User: The target is carbon monoxide dehydrogenase from Bacillales.

Target sequence: MEGMLLKIEYQHIFGLPRKIVWKYIKDEKVLGSAIPSCRSFVQTSTGLYQAEMEIILGPLKDVFAIEVKLEKEKIPSYFHLTLKGKGNLGEVNSEAELFLSDHHGSTQLSIQAEANVTGTLSGAAERVLNGGANKGIEKFFQSLEKEMKKNLYLLRKGRKV

Starting nanobody, numbered sequentially along the chain: AVQLQASGGGFVQPGGSLRLSCAASGFTSSIDYMGWFRQAPGKEREFVSAIDWETGRPYYADSVKGRFTISRDNSKNTVYLQMNSLRAEDTATYYCAAINNDGGIFSQTTYWGQGTQVTVSS

Structure prediction before any mutation:
């Protein structure tokens, strides 16, 4: 089955200053804790991550080996993201532009992404990304923000000791 | 409460055919997929076939592709699995499933019916 090209545009407002969001949005512990069904998420070098994730799309279940690469960083406002994933039922190749801007003392994240999904997963992926992807992405960023705030709280508590 | 009523299991010789059906009732949310999973003794439950409830697009495990055909009747909230050219390795308890994929790529809700036994033996 031929590949499916999926386009994603999404925005999220973090209740945190931009420099704080920038620090944690790239943190392997924050990311690993925020991603459901993540078996591992490890930074292997600056801007390079390896992960293993369980993916469930309708009746289909797979385990994906994922490589994430961050490039073209303009600290603390922008990076380009490349994601490559491979499982038994398909492959994903994605590129994204992520923009952080100030929003009344908070941070607005804007994402523009494209993904190419091949194999058995492509039809199920289309349904999710075209019909329900924003809900899943929204839940992910809500979890990510919670983990950011938790880590910031723990860091500040440690300083006062 | 969501209920899935499966039927059609039985004993057949290798090369034989069976037709499974599963009727759904009690849903308060939309169904995205309906289908079939199976579990042989000592093995994990495995995917067999499913159908996208909106579009009718079928999905098959490689092991059954070309031998099994899934279909639906939306007016009866019923999914069917026509199993042809049955083999001994198809012997398993077959479970009907209804899937709500509201969580996207990270989570979903699956409702299970009681199993129906399919035994393929000479």

Advisor: All structures and binding effects here are model predictions, not measurements.

User: What does N101D+I105F do to the nanobody?

Advisor: It is predicted to be neutral, so the start remains the running best. Both swaps are in CDR3. Binder I105 rests against target L57, while the larger F105 also reaches target V128 and L129 and forms a backbone hydrogen bond with I56. Binder position 101 only grazes the target either way. The added contacts do not explain the unchanged result.

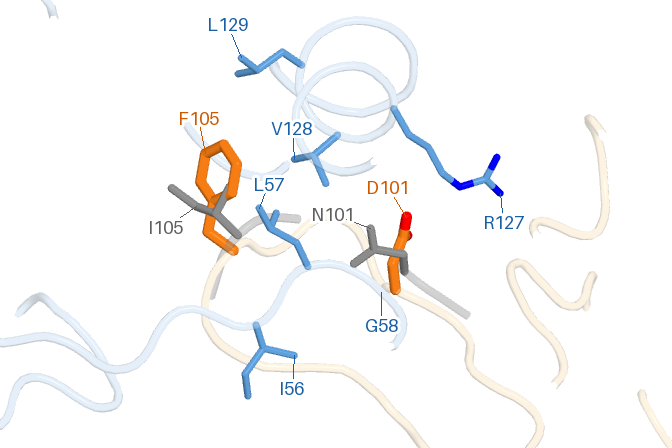
N101D+I105F near target I56, L57, V128 and L129, with old side chains gray, new ones orange and target residues blue. Only one of the repeated predictions is pictured each time, with dashes for its possible hydrogen bonds; a bond that most other predictions lack is treated as absent in the text.

User: What about Q108R?

Advisor: This mutant is a better predicted binder and becomes the running best. In CDR3, Q108 lies against target I56 and G58 and hydrogen-bonds to the G58 backbone. R108 lies against target I56 and K61 and bonds to the backbones of both G58 and P59. Arginine's reach and extra hydrogen-bond donors probably outweigh the like charge of K61 nearby.

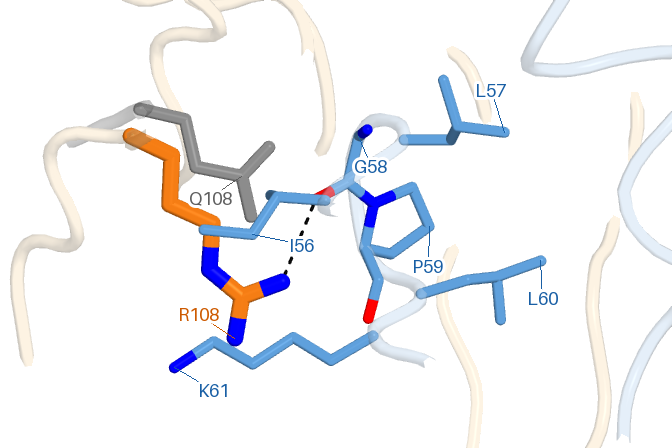
Q108R with target I56, G58, P59 and K61.

User: How does I99P+N101L fare?

Advisor: It is strongly disfavored by the calculation. In the running best, CDR3's I99 covers target G58 and P59, while binder N101 brushes target G58 and V128. The mutant has no reliable placement on the target. Proline may distort the base of the loop, but the two swaps cannot be judged separately.

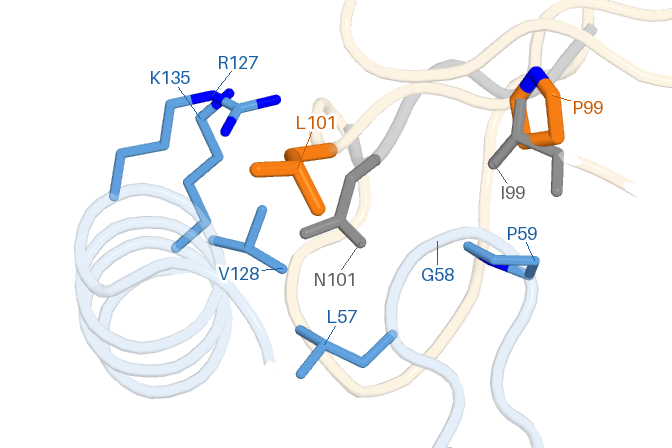
I99P+N101L with target G58, P59, R127 and V128.

User: And G104A+I105F?

Advisor: This pair is predicted to improve binding and joins R108 in the running best. Binder I105 contacts target I55 in this background. F105 instead meets the hydrophobic patch of target L57, V128 and L129, keeping the backbone bond to I56. Binder position 104 stays in light contact, and binder G103 gains a backbone bond to target G136. The ring plausibly suits that patch, though neither swap is isolated.

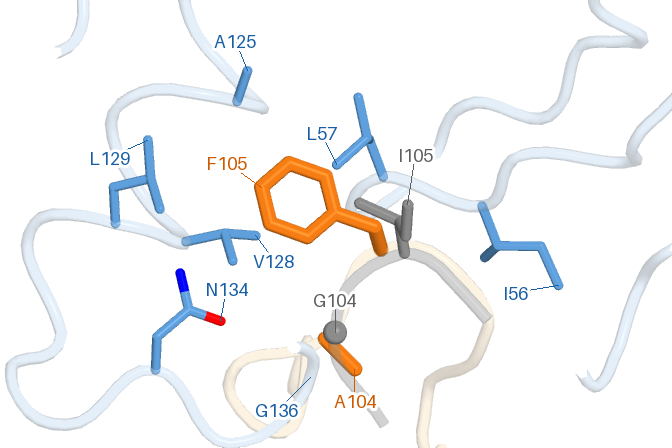
G104A+I105F with target I56, L57, V128, L129 and G136.

User: What happens with R108A?

Advisor: It is inferior by the score, so R108 stays. Alanine only skims target I56 and G58, giving up arginine's packing against target I56 and K61 and its hydrogen bonds to the G58 and P59 backbones. This suggests that the site rewards a long side chain able to donate hydrogen bonds.

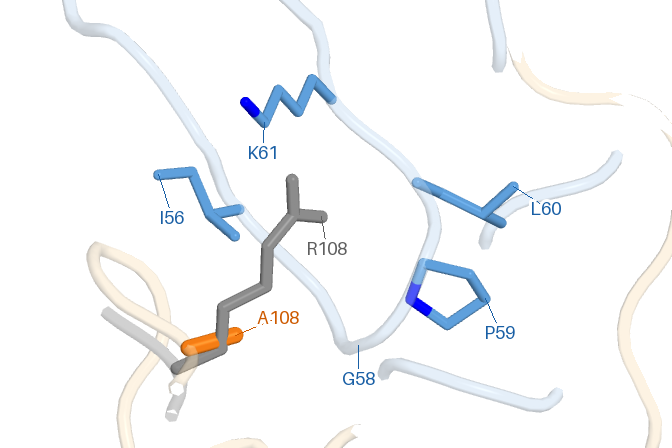
R108A with target I56, G58, P59 and K61.

User: How about F106K+R108T?

Advisor: That mutant is predicted to be highly deleterious. In CDR3, F106 sits against target P36, S37, M53 and I55, and binder R108 bonds to the target backbone. No dependable complex emerges after the swaps. Lysine would bring charge to a largely nonpolar patch and threonine lacks arginine's reach, so either could be responsible.

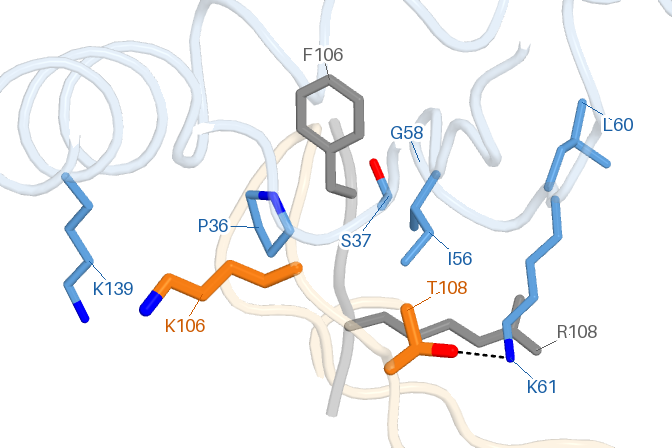
F106K+R108T with target P36, S37, I56, G58 and K61.

User: What does Y59K do?

Advisor: It gives a far poorer predicted binder. Y59, in CDR2, rests against target L60 and T120, and with lysine there the model cannot settle on a binding arrangement. A flexible, charged chain is probably a poor substitute for the ring's broad packing surface.

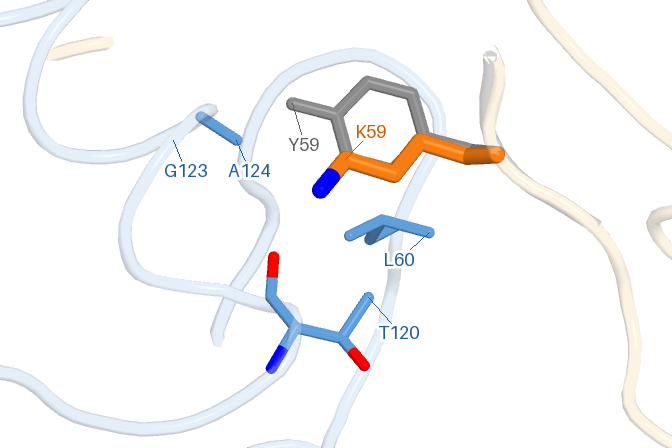
Y59K overlaid on the earlier design's pose, with target L60, T120, G123 and A124.

User: And R57Y+I99V?

Advisor: It is far inferior by the score. R57 in CDR2 forms a salt bridge with target E2, and binder I99 covers target G58 and P59. Tyrosine removes the charge and valine shortens the packing side chain. Either loss may matter, but the mutant's placement is too uncertain to show new contacts.

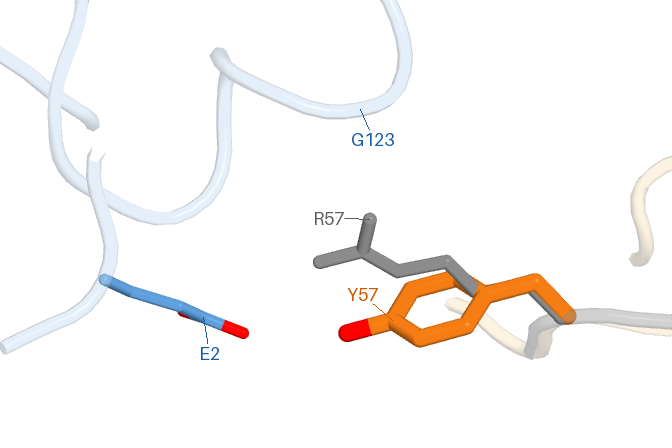
R57Y overlaid on the earlier design's pose, with target E2 and G123.

User: What comes of F106G+S107L?

Advisor: It is predicted to impair binding severely, and no trustworthy pose remains. Glycine removes the ring that meets target P36, S37, M53 and I55, while leucine adds bulk where binder S107 only brushes target I56. Losing the ring is a plausible cause, though this pair does not isolate it.

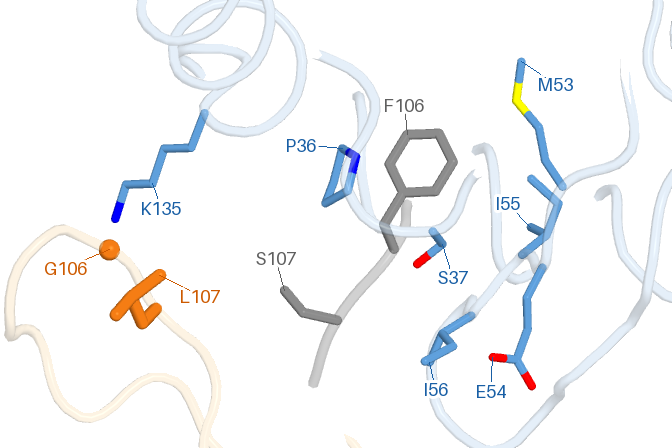
F106G+S107L overlaid on the earlier design's pose, with target P36, S37, M53, I55 and I56.

User: What about D52Q+I99L?

Advisor: The calculation strongly disfavors it. D52 in CDR2 lies against target R127 and forms a salt bridge that neutral glutamine cannot make. Leucine branches differently from binder I99 and may fit less well over target G58 and P59. With two swaps and no clear docking arrangement, both explanations are tentative.

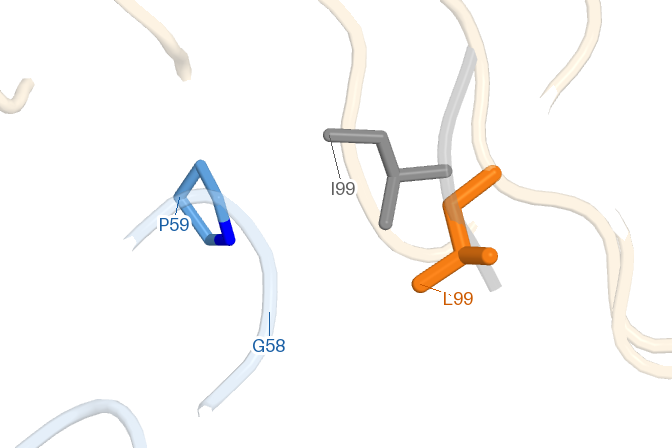
I99L overlaid on the earlier design's pose, with target G58 and P59.

User: How does G103I compare?

Advisor: It is a poorer predicted binder. G103 in CDR3 makes a backbone hydrogen bond with target G136, whereas I103 leans on target G132. Despite some gains elsewhere, binder F105 loses its bond to target I56 and its packing against L57 and V128. A branched residue in place of flexible glycine seems to shift the loop.

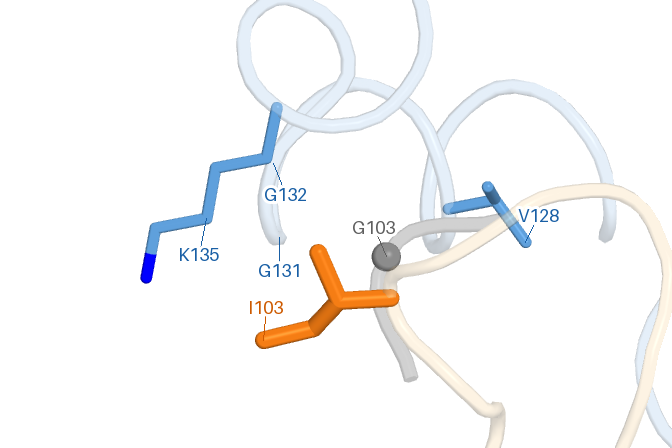
G103I with target V128, G131, G132 and K135.

User: And D32K+R57K?

Advisor: This mutant is predicted to be strongly deleterious. D32 in CDR1 pairs with target R127, and binder R57 with target E2, but neither lysine holds a stable contact. Binder G103 also loses its bond to target G136. Reversing the charge beside R127 is probably costly, although the swap at binder position 57 may contribute too.

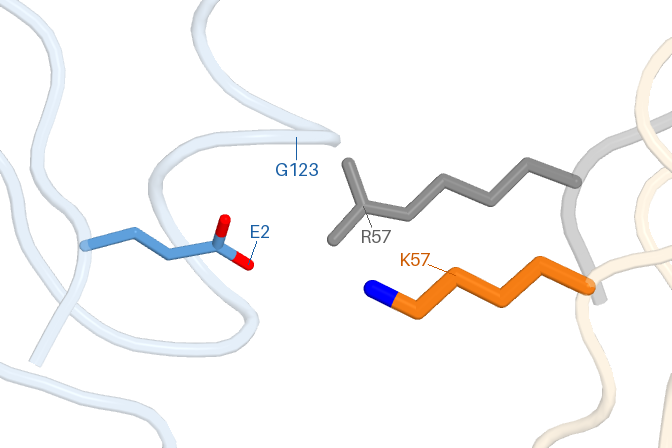
R57K with target E2 and G123.

User: What is the effect of S107G?

Advisor: It is predicted to impair binding, so serine stays. Both residues make only glancing contact with target I56, so the contacts do not explain the result. Glycine might loosen CDR3 between the binder's F106 and R108.

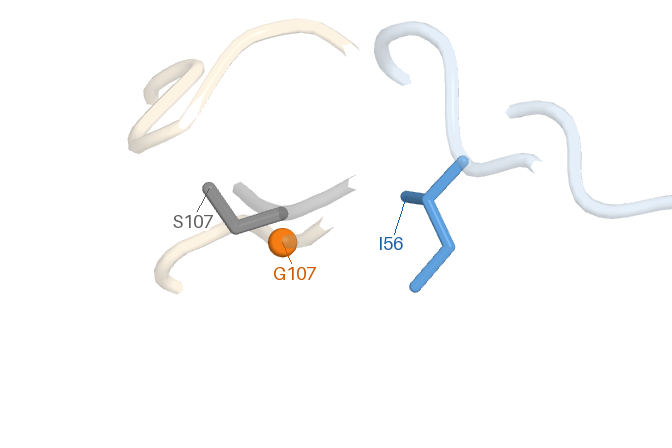
S107G with target I56.

User: How about N101D+A104G?

Advisor: It is superior by the score and becomes the running best. Binder N101 rests against target V128, while D101 only skims target G58, R127 and V128. Binder position 104 returns to glycine and remains in light contact. Elsewhere, binder F106 gains target I35, and binder D52 loses its packing against target R127. An extra negative charge near that arginine may help, but the contacts offer no clear explanation.

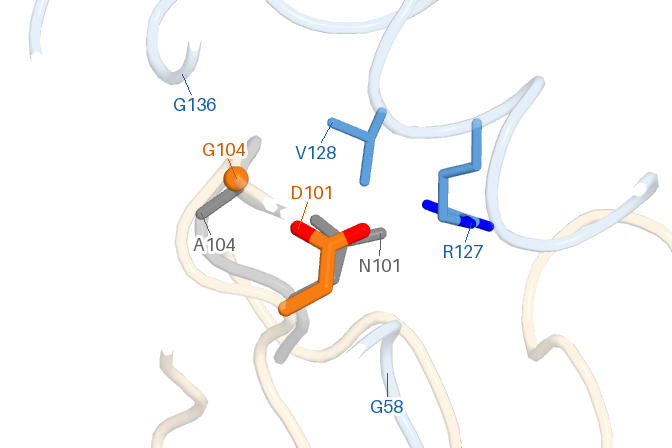
N101D+A104G with target G58, R127, V128 and G136.

User: What does D101N do on its own?

Advisor: It is disfavored by the calculation, so D101 stays. Asparagine contacts target V128 more closely and hydrogen-bonds to the target G58 backbone, but binder G103 loses its bond to target G136. This isolates a preference for aspartate in this background, perhaps through charge or loop shape, despite its lighter direct contact.

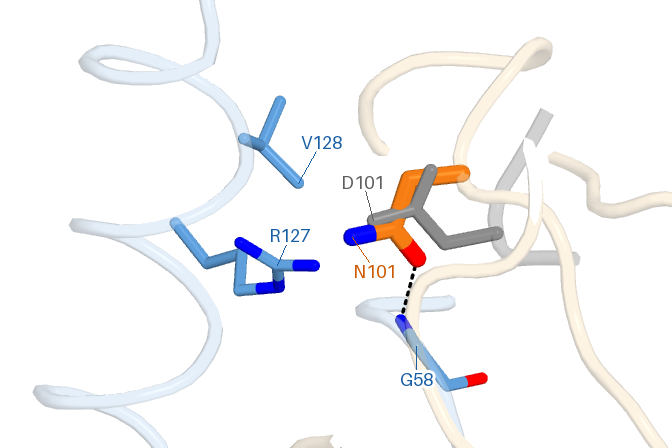
D101N with target G58, R127 and V128.

User: And F106M?

Advisor: It is a much poorer predicted binder. Binder F106 sits firmly against target I35, P36 and M53, while methionine merely grazes target I35, S37, M53 and I56. Hydrophobicity alone appears insufficient here, and the flat, rigid ring probably supplies the fit.

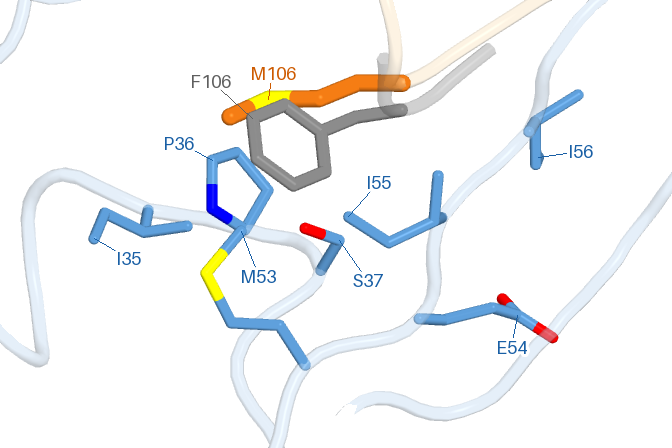
F106M with target I35, P36, S37, M53 and I56.

User: Which design is best overall?

Advisor: The one carrying N101D+I105F+Q108R relative to the start. It is a far better predicted binder than the starting nanobody, with a confidently modelled interface.

Its sequence: AVQLQASGGGFVQPGGSLRLSCAASGFTSSIDYMGWFRQAPGKEREFVSAIDWETGRPYYADSVKGRFTISRDNSKNTVYLQMNSLRAEDTATYYCAAINDDGGFFSRTTYWGQGTQVTVSS

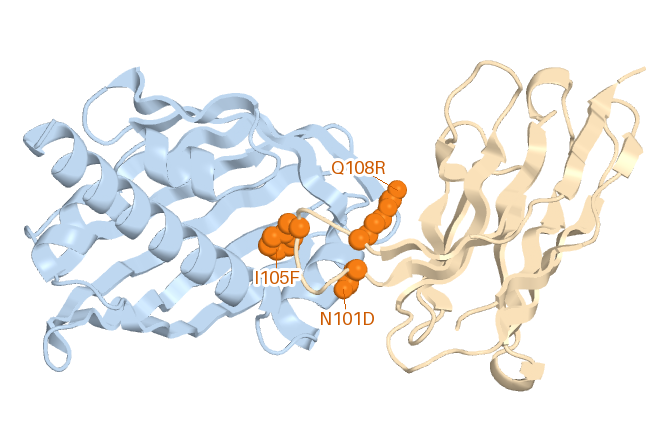
The whole final complex, with the target pale blue, the binder pale orange and side chains that differ from the start as orange spheres.

User: What does this target want from a binder?

Advisor: The predictions favor aromatic rings in CDR3: F106 against target I35, P36 and M53, and F105 against target L57, V128 and L129, though F105 is only introduced alongside other swaps. They also favor arginine at binder position 108, donating hydrogen bonds to the target backbone at G58 and P59.

The target's G58 to L60 stretch is covered by binder Y33, F47, A50, Y59 and I99, all aromatic or nonpolar. Target R127 is met by the binder's acidic D32, D52 and E54, with D101 preferred nearby. Of these positions, only 59 and 101 are changed singly.

The calculations argue against replacing the binder's rings at 59 and 106, shortening R108, adding bulk at G103 or putting glycine at 107. Paired swaps also caution against altering binder I99 or disturbing the salt bridges to target R127 and E2.